Interviewer: A binder has to offer something to both greasy side chains and polar backbone groups when it displaces the water around them. The site on this target, a thioesterase domain-containing protein, has both, spread over a strand, a helix and nearby loops.

The target sequence is: MKKDALAGHLGIKLLEVKSGYAKATVKITKQLLNGAGVTHGGTIFSLADVVLAAASNSHGPLALALDVNIHFLKTTKEGAILTATATEDNLTRKTGLYRMEVKDDRDTLIAIAEGLVYRMDN

The starting minibinder, 64 residues long, is: RKFKTAREMAKKFLRQTGIPYTVPEGLTEPEEIRKSVEKYLEENASDQMLFAFAINVMAYESEQ

A model of the two together, with the target as the first chain:
């Protein structure tokens, strides 16, 4: 967590890690908004990326993202508290596939993402 | 399968990542073992490796 400078700058806090699972949260401050005054898509993506990195690295081997897609489903605004989870859909020796969901403090789904990671040999 | 001891978790992590460090046999407390590995990684490896170890420690602790 302290090694992710962007996550630290954005105020992202890792709440839970288990094998193949992670949860993190961020409070939306003024600095995290886009030009339209709603939560920046980059903020939401960064939160999803944090849980992807944590979940995929929970098995020992280093894992690096190869591909991430995200769908932004609802806007949020300053003051929102967003929570992301990553769950593991598939794991092989060389790859991992994860689903990330981002929800607000009313449990509304605001984004969904899928991440494919490369698992490095020792 | 959950690791029964912090030593087992640390040994597997070091083996899987190829880090040539052996946790001293005299360390028995989970915190001592964690700090020993962290110190080695800080001095001899990368920030990515420190991050990955921290994640595995968190997963181990959450499953105890």
């Amino acid at each position: 967590m302290k090694k992710d400078a962007l996550a630290g700058h954005l105020g992202i806090k890792l709440l839970e890690v288990k094998s193949g699972y992670a949860k993190a949260t961020v409070k939306i401050t003024k600095q995290l908004l886009n030009g339209a005054g709603v939560t920046h898509g980059g903020t939401i993506f960064s939160l999803a990326d944090v849980v992807l990195a944590a979940a995929s690295n929970s098995h020992g081997p280093l894992a690096l993202a190869l591909d991430v897609n995200i769908h932004f489903l609802k806007t949020t605004k300053e003051g929102a508290i967003l929570t992301a989870t990553a769950t593991e859909d598939n794991l092989t020796r060389k790859t991992g596939l994860y689903r990330m969901e981002v929800k607000d403090d009313r449990d509304t789904l605001i984004a969904i993402a899928e991440g494919l990671v490369y698992r490095m040999d020792n | 399968r959950k690791f029964k001891t912090a030593r087992e978790m640390a040994k597997k992590f070091l083996r899987q990542t190829g880090i040539p460090y052996t946790v001293p046999e005299g360390l028995t407390e989970p915190e001592e073992i964690r700090k020993s590995v962290e110190k080695y990684l800080e001095e001899n490896a990368s920030d990515q490796m420190l991050f990955a170890f921290a994640i595995n420690v968190m997963a181990y602790e959450s499953e105890q």

How do the two meet?

Designer: Every structure and binding effect discussed here is computed, not measured. The binder's third helix supplies most of the interface. Its Phe51, Ile55 and Met58 lie across a patch that includes target Leu14, Val17, Ala53 and Ala54, while its Asn56, Ser62 and Glu63 hydrogen-bond to the target backbone. The first helix reaches target Gly60 and Asn122.

Interviewer: What happens with G18P and A52S together?

Designer: Predicted affinity is lower than for the start, which remains the best design so far. Binder Gly18, in a loop, grazes target Asn122, and Ala52, in the third helix, grazes target Asn57 and Leu62. The mutant cannot be placed reliably. Proline may strain the loop, or serine may bury an unpartnered hydroxyl, but the effects cannot be separated.

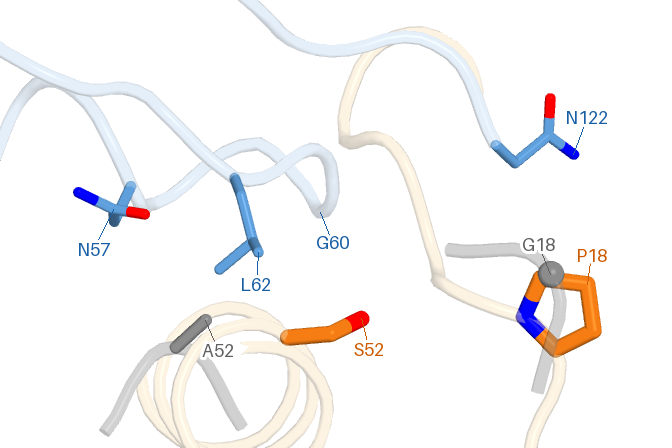
G18P and A52S are overlaid on the earlier design's pose, with old side chains in gray, new ones in orange, and target Asn57, Gly60, Leu62 and Asn122 in blue. Here and below, any dashes link polar atoms that lie close in one sampled model; some don't hold up in repeat predictions, and the text doesn't count them.

Interviewer: What about T17N, in the first helix?

Designer: Predicted affinity rises sharply, making this the best design so far. Binder Thr17 only brushes target Gly60 and Asn122. Asn17 hydrogen-bonds to the backbone of target Gly60 and Leu62 and rests against Pro61. Its amide reaches farther than threonine's hydroxyl and carries separate donor and acceptor groups, which probably suits this loop. Binder Ala52 also settles against target Asn57 and Leu62, although binder Arg15 loses its backbone hydrogen bond to target Asn122.

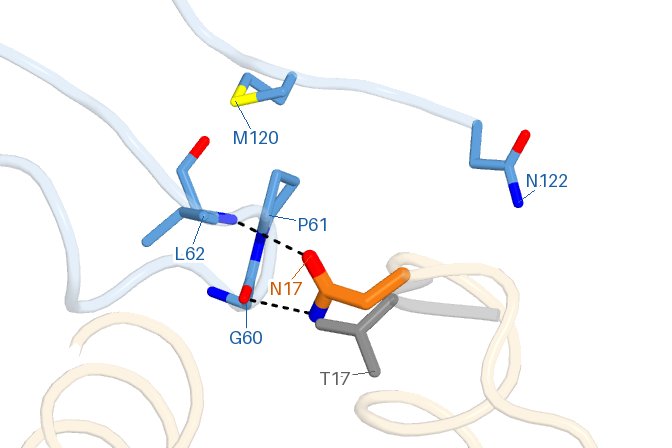
T17N is shown with target Gly60, Pro61, Leu62, Met120 and Asn122.

Interviewer: How does the mutant with K11V and A54R fare?

Designer: It comes out ahead in the prediction, and both mutations are carried forward. Position 11, in the binder's first helix, has no lasting contact with the target as either lysine or valine. In the third helix, Arg54 lies against target Met1, which alanine scarcely reaches. The longer side chain may explain the gain, but neither mutation is tested alone.

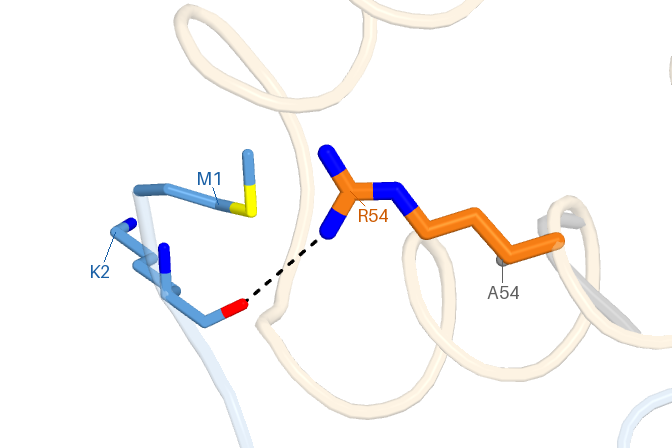
A54R appears beside target Met1 and Lys2.

Interviewer: And A52L with N56Y, both in the third helix?

Designer: The modelled interface deteriorates badly, so neither is kept. Binder Ala52 sits against target Asn57, while binder Asn56 hydrogen-bonds to the backbone of target Asn57 and Gly60 and touches Ser58. No dependable binding arrangement emerges for the mutant. Tyrosine probably cannot reproduce the amide's bonds, and leucine may crowd a close approach.

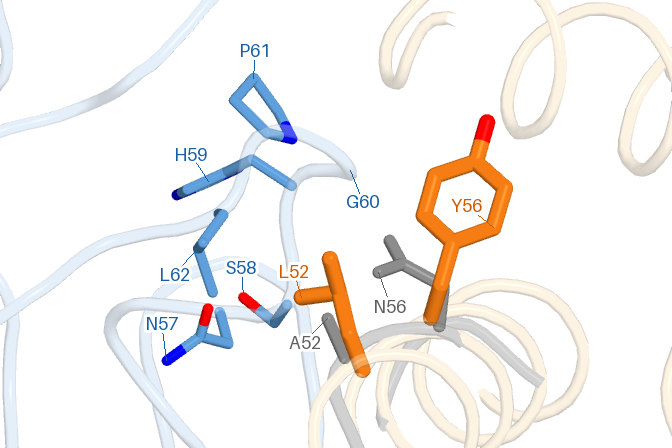
A52L and N56Y are drawn with the target stretch from Asn57 to Leu62.

Interviewer: What do N17D and E63W do?

Designer: Predicted affinity falls steeply, and the pair is dropped. Beforehand, binder Asn17 bonds to the backbone of target Gly60 and Leu62, and Glu63, at the end of the third helix, bonds to target Ser19. The mutant's placement is too uncertain to describe. Aspartate has asparagine's shape but is charged and lacks its donor group, while tryptophan removes the carboxylate at position 63. Either change could contribute.

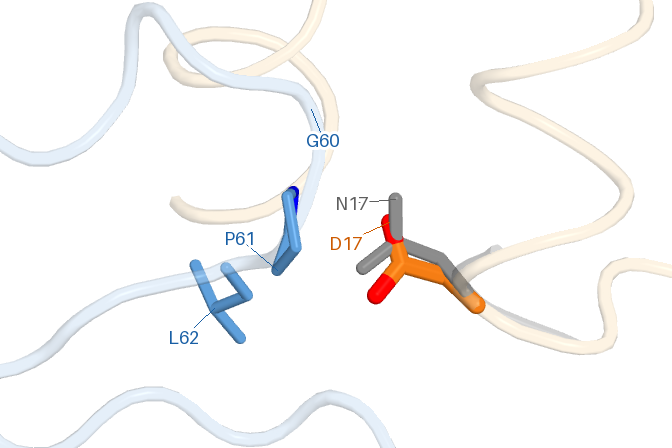
N17D is overlaid on the earlier design's pose, beside target Gly60, Pro61 and Leu62.

Interviewer: How about A45V with I55N?

Designer: That mutant comes out far behind in the prediction and is set aside. Binder position 45, in a loop, makes no steady contact either way. Ile55, in the third helix, spans target Val17, Ala54, Asn57 and Ser58, whereas Asn55 retains only Ala54 and Asn57. A polar amide on this largely nonpolar patch is the likelier cause, though the pairing leaves that unproven.

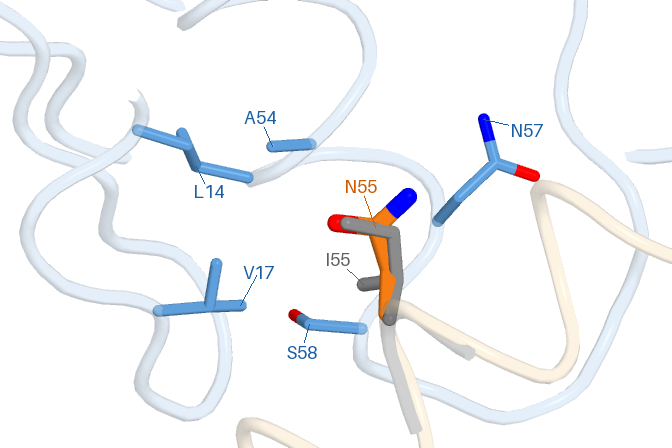
I55N is shown among target Leu14, Val17, Ala54, Asn57 and Ser58.

Interviewer: What is the result of K12Y?

Designer: The modelled interface improves, and this becomes the best design so far. Lys12, in the binder's first helix, has no persistent target contact, while Tyr12 lightly touches target His59 and Gly60. Binder Asn17 also regains contact with target Pro61. The ring may help seat the helix against the loop, though such light contact is only a partial explanation.

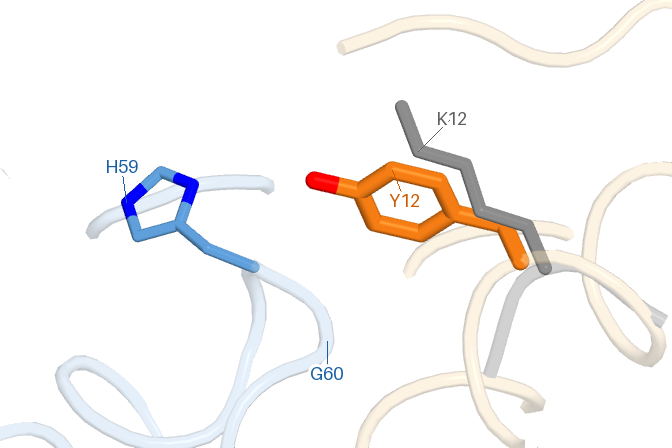
K12Y appears with target His59 and Gly60.

Interviewer: And L50V, in the third helix?

Designer: Predicted affinity is about the same, so Leu50 stays. Although it touches target Lys3 in the starting design, neither leucine nor valine holds a contact in the present one, so shortening it seems to cost little.

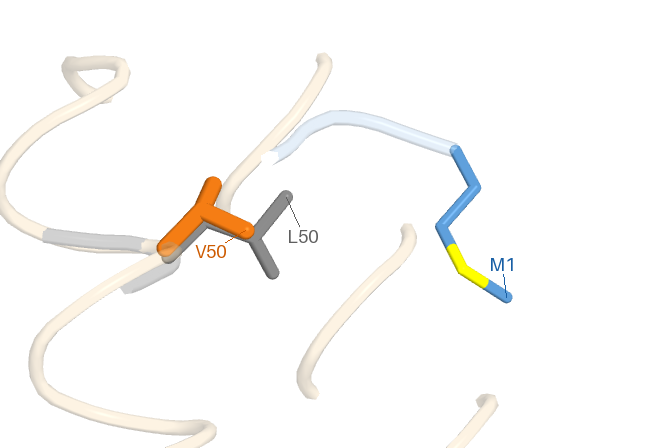
L50V is drawn with target Met1.

Interviewer: What comes of Q16E and K39E?

Designer: The mutant comes out roughly level in the prediction and is not adopted. Gln16, in the binder's first helix, leans on target Pro61, while Glu16 only skims Pro61 and Asn122. Position 39, in the second helix, stays out of the interface with either charge. The added negative charge appears to be tolerated.

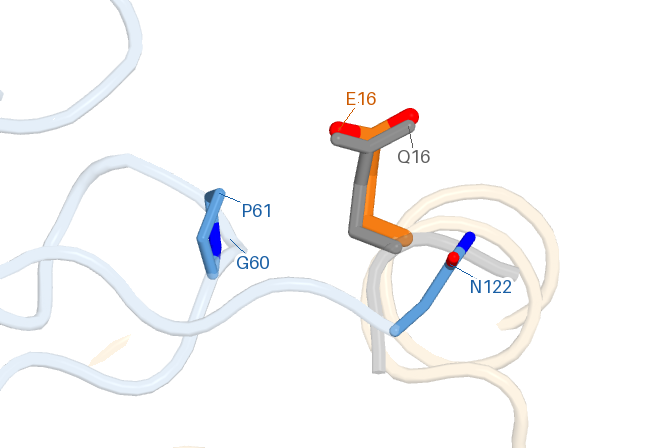
Q16E is shown near target Gly60, Pro61 and Asn122.

Interviewer: What about T28I?

Designer: Predicted affinity is essentially unchanged, and Thr28 remains. This binder loop position lies away from the target, so replacing a hydroxyl with more hydrocarbon neither makes nor breaks an interface contact.

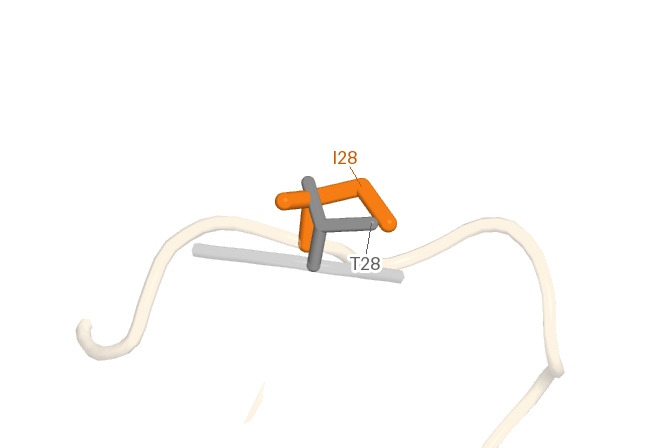
T28I is shown with no target residue close enough to draw.

Interviewer: How does N17L compare?

Designer: Predicted affinity is far lower, so the binder keeps Asn17. Leucine touches target Pro61 and Leu62, but its side chain cannot hydrogen-bond to the backbone of Gly60 and Leu62. Binder Gln16, Met49 and Phe51 also lose their respective contacts with target Pro61, Leu62 and Met1. Since leucine is similar in size to asparagine, this points to the amide's bonding pattern, as the threonine and aspartate results also suggest.

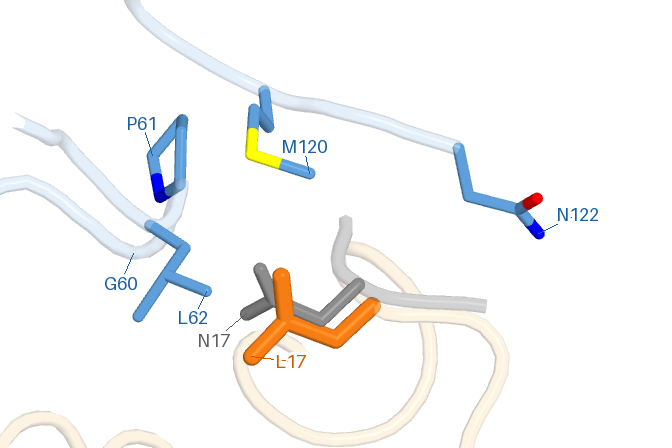
N17L appears with target Gly60, Pro61, Leu62, Met120 and Asn122.

Interviewer: And F51L with M58I, in the third helix?

Designer: The modelled interface deteriorates, and both are discarded. Binder Phe51 touches target Met1 and Ala53, but Leu51 reaches only Met1. Binder Met58 touches target Leu14 and Val17, but Ile58 reaches only Val17. Binder Ala59 picks up a contact with target Val17, apparently too little to compensate. Both replacements are hydrophobic, so lost reach at one or both positions is a plausible cause.

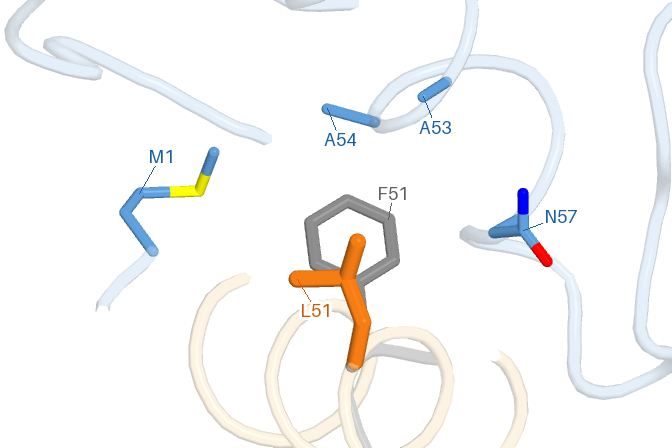
F51L is drawn with target Met1, Ala53, Ala54 and Asn57.

Interviewer: What happens with Q16L and A59H?

Designer: This mutant comes out behind in the prediction and is not kept. Binder Leu16 adds target Gly60 to glutamine's contact with Pro61. In the third helix, Ala59 touches just target Lys18, while His59 also meets Ser19 and hydrogen-bonds to its side chain and to the backbone of target Ser19 and Ser58. Binder Gln48 gains target Leu64 too. However, binder Asn17, Phe51 and Asn56 lose their respective contacts with target Pro61, Met1 and Ser58. The new interactions may come at the expense of the wider fit.

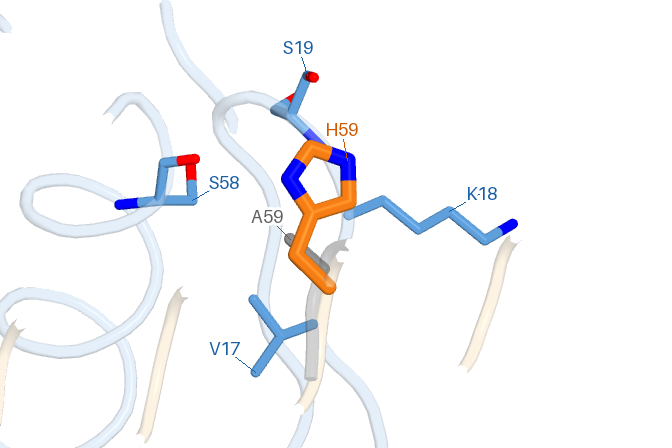
A59H is shown with target Val17, Lys18, Ser19 and Ser58.

Interviewer: What does E63D do?

Designer: Predicted affinity holds about steady, and Glu63 stays. In the best design so far, that binder residue only grazes target Ser19, and the shorter aspartate has no regular partner. Binder Phe51 loses target Met1, and binder Ser62 loses its bond to the backbone of target Val17. The contacts do not explain why those losses cost so little.

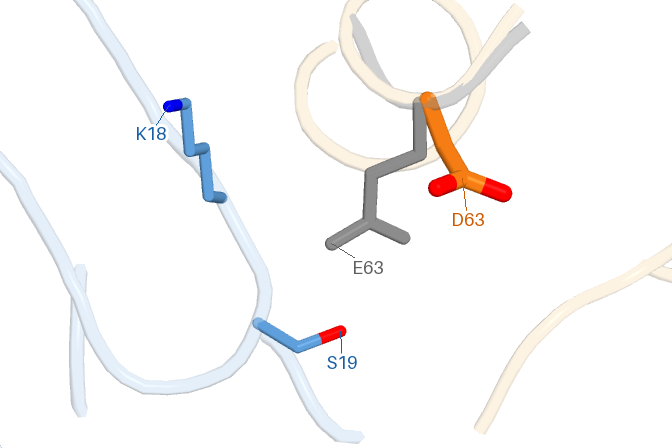
E63D appears beside target Lys18 and Ser19.

Interviewer: And A59M?

Designer: Predicted affinity falls, so Ala59 is retained. Methionine extends alanine's contact with target Lys18 to Val17, Ser19 and Ser58. Binder Tyr12 gains a bond to the backbone of target His59, and binder Gln48 and Phe51 gain target Leu64 and Ala54, respectively. Yet binder Gln16, Phe51 and Asn56 lose their hold on target Pro61, Met1 and Ser58, in that order. As with histidine, extra bulk here seems to shift the binder into a less favorable fit.

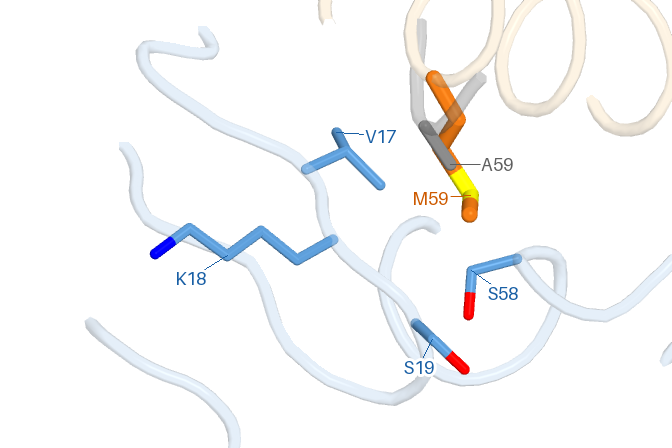
A59M is drawn among target Val17, Lys18, Ser19 and Ser58.

Interviewer: How do F13W and A52F fare?

Designer: They come out far behind in the prediction, and neither is carried forward. In the binder's first helix, Trp13 keeps phenylalanine's contact with target Gly60 and adds a bond to its backbone. Binder Phe52 adds target Leu62 to alanine's contact with Asn57. Meanwhile, binder Asn17 trades packing against target Pro61 for Leu62, binder Asp47 meets target Lys3, and binder Phe51 loses target Ala53. The larger rings may wedge the helices out of position, but neither can be singled out.

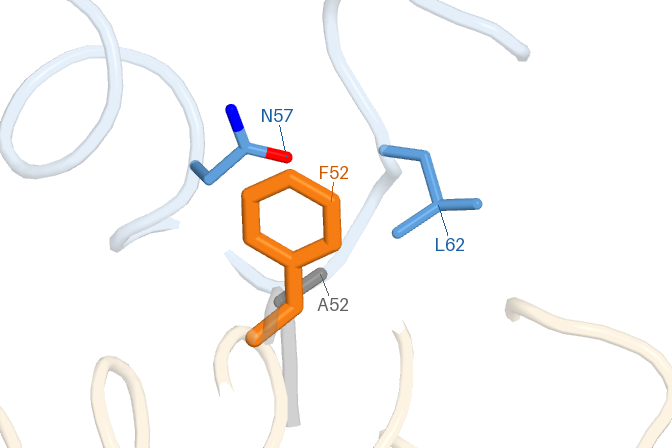
A52F is shown with target Asn57 and Leu62.

Interviewer: Which design is best overall?

Designer: The one carrying K11V, K12Y, T17N and A54R. Its predicted affinity is far higher than that of the start, and its interface is modelled with confidence.

Its sequence is: RKFKTAREMAVYFLRQNGIPYTVPEGLTEPEEIRKSVEKYLEENASDQMLFAFRINVMAYESEQ

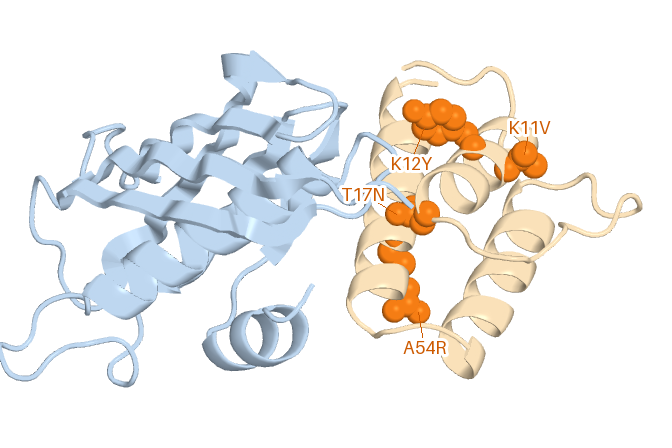
The whole final complex has the target in pale blue, the binder in pale orange, and the side chains that differ from the start as orange spheres.

Interviewer: So what does this target want from a binder?

Designer: The predictions favor neutral amides that pair with the target's backbone. The clearest case is binder Asn17, bonding to target Gly60 and Leu62. Binder Asn56 appears to serve similarly at target Asn57 and Gly60. Alongside them, the predictions favor hydrophobic side chains with enough reach: binder Phe51 at target Met1 and Ala53, Ile55 at target Val17 and Ala54, and Met58 at target Leu14 and Val17. At the binder's rim, Tyr12 is favored, as is Arg54 together with Val11.

Alanine is preferred at binder position 59 and probably at 52, though the evidence for 51, 52, 55, 56 and 58 comes only from paired mutations. Binder positions 28, 39 and 50 tolerate the changes tried. The predictions argue against removing the backbone-binding amides, making the hydrophobic side chains shorter or polar, and adding bulk where the third helix already lies close to the target, even when that bulk makes new contacts.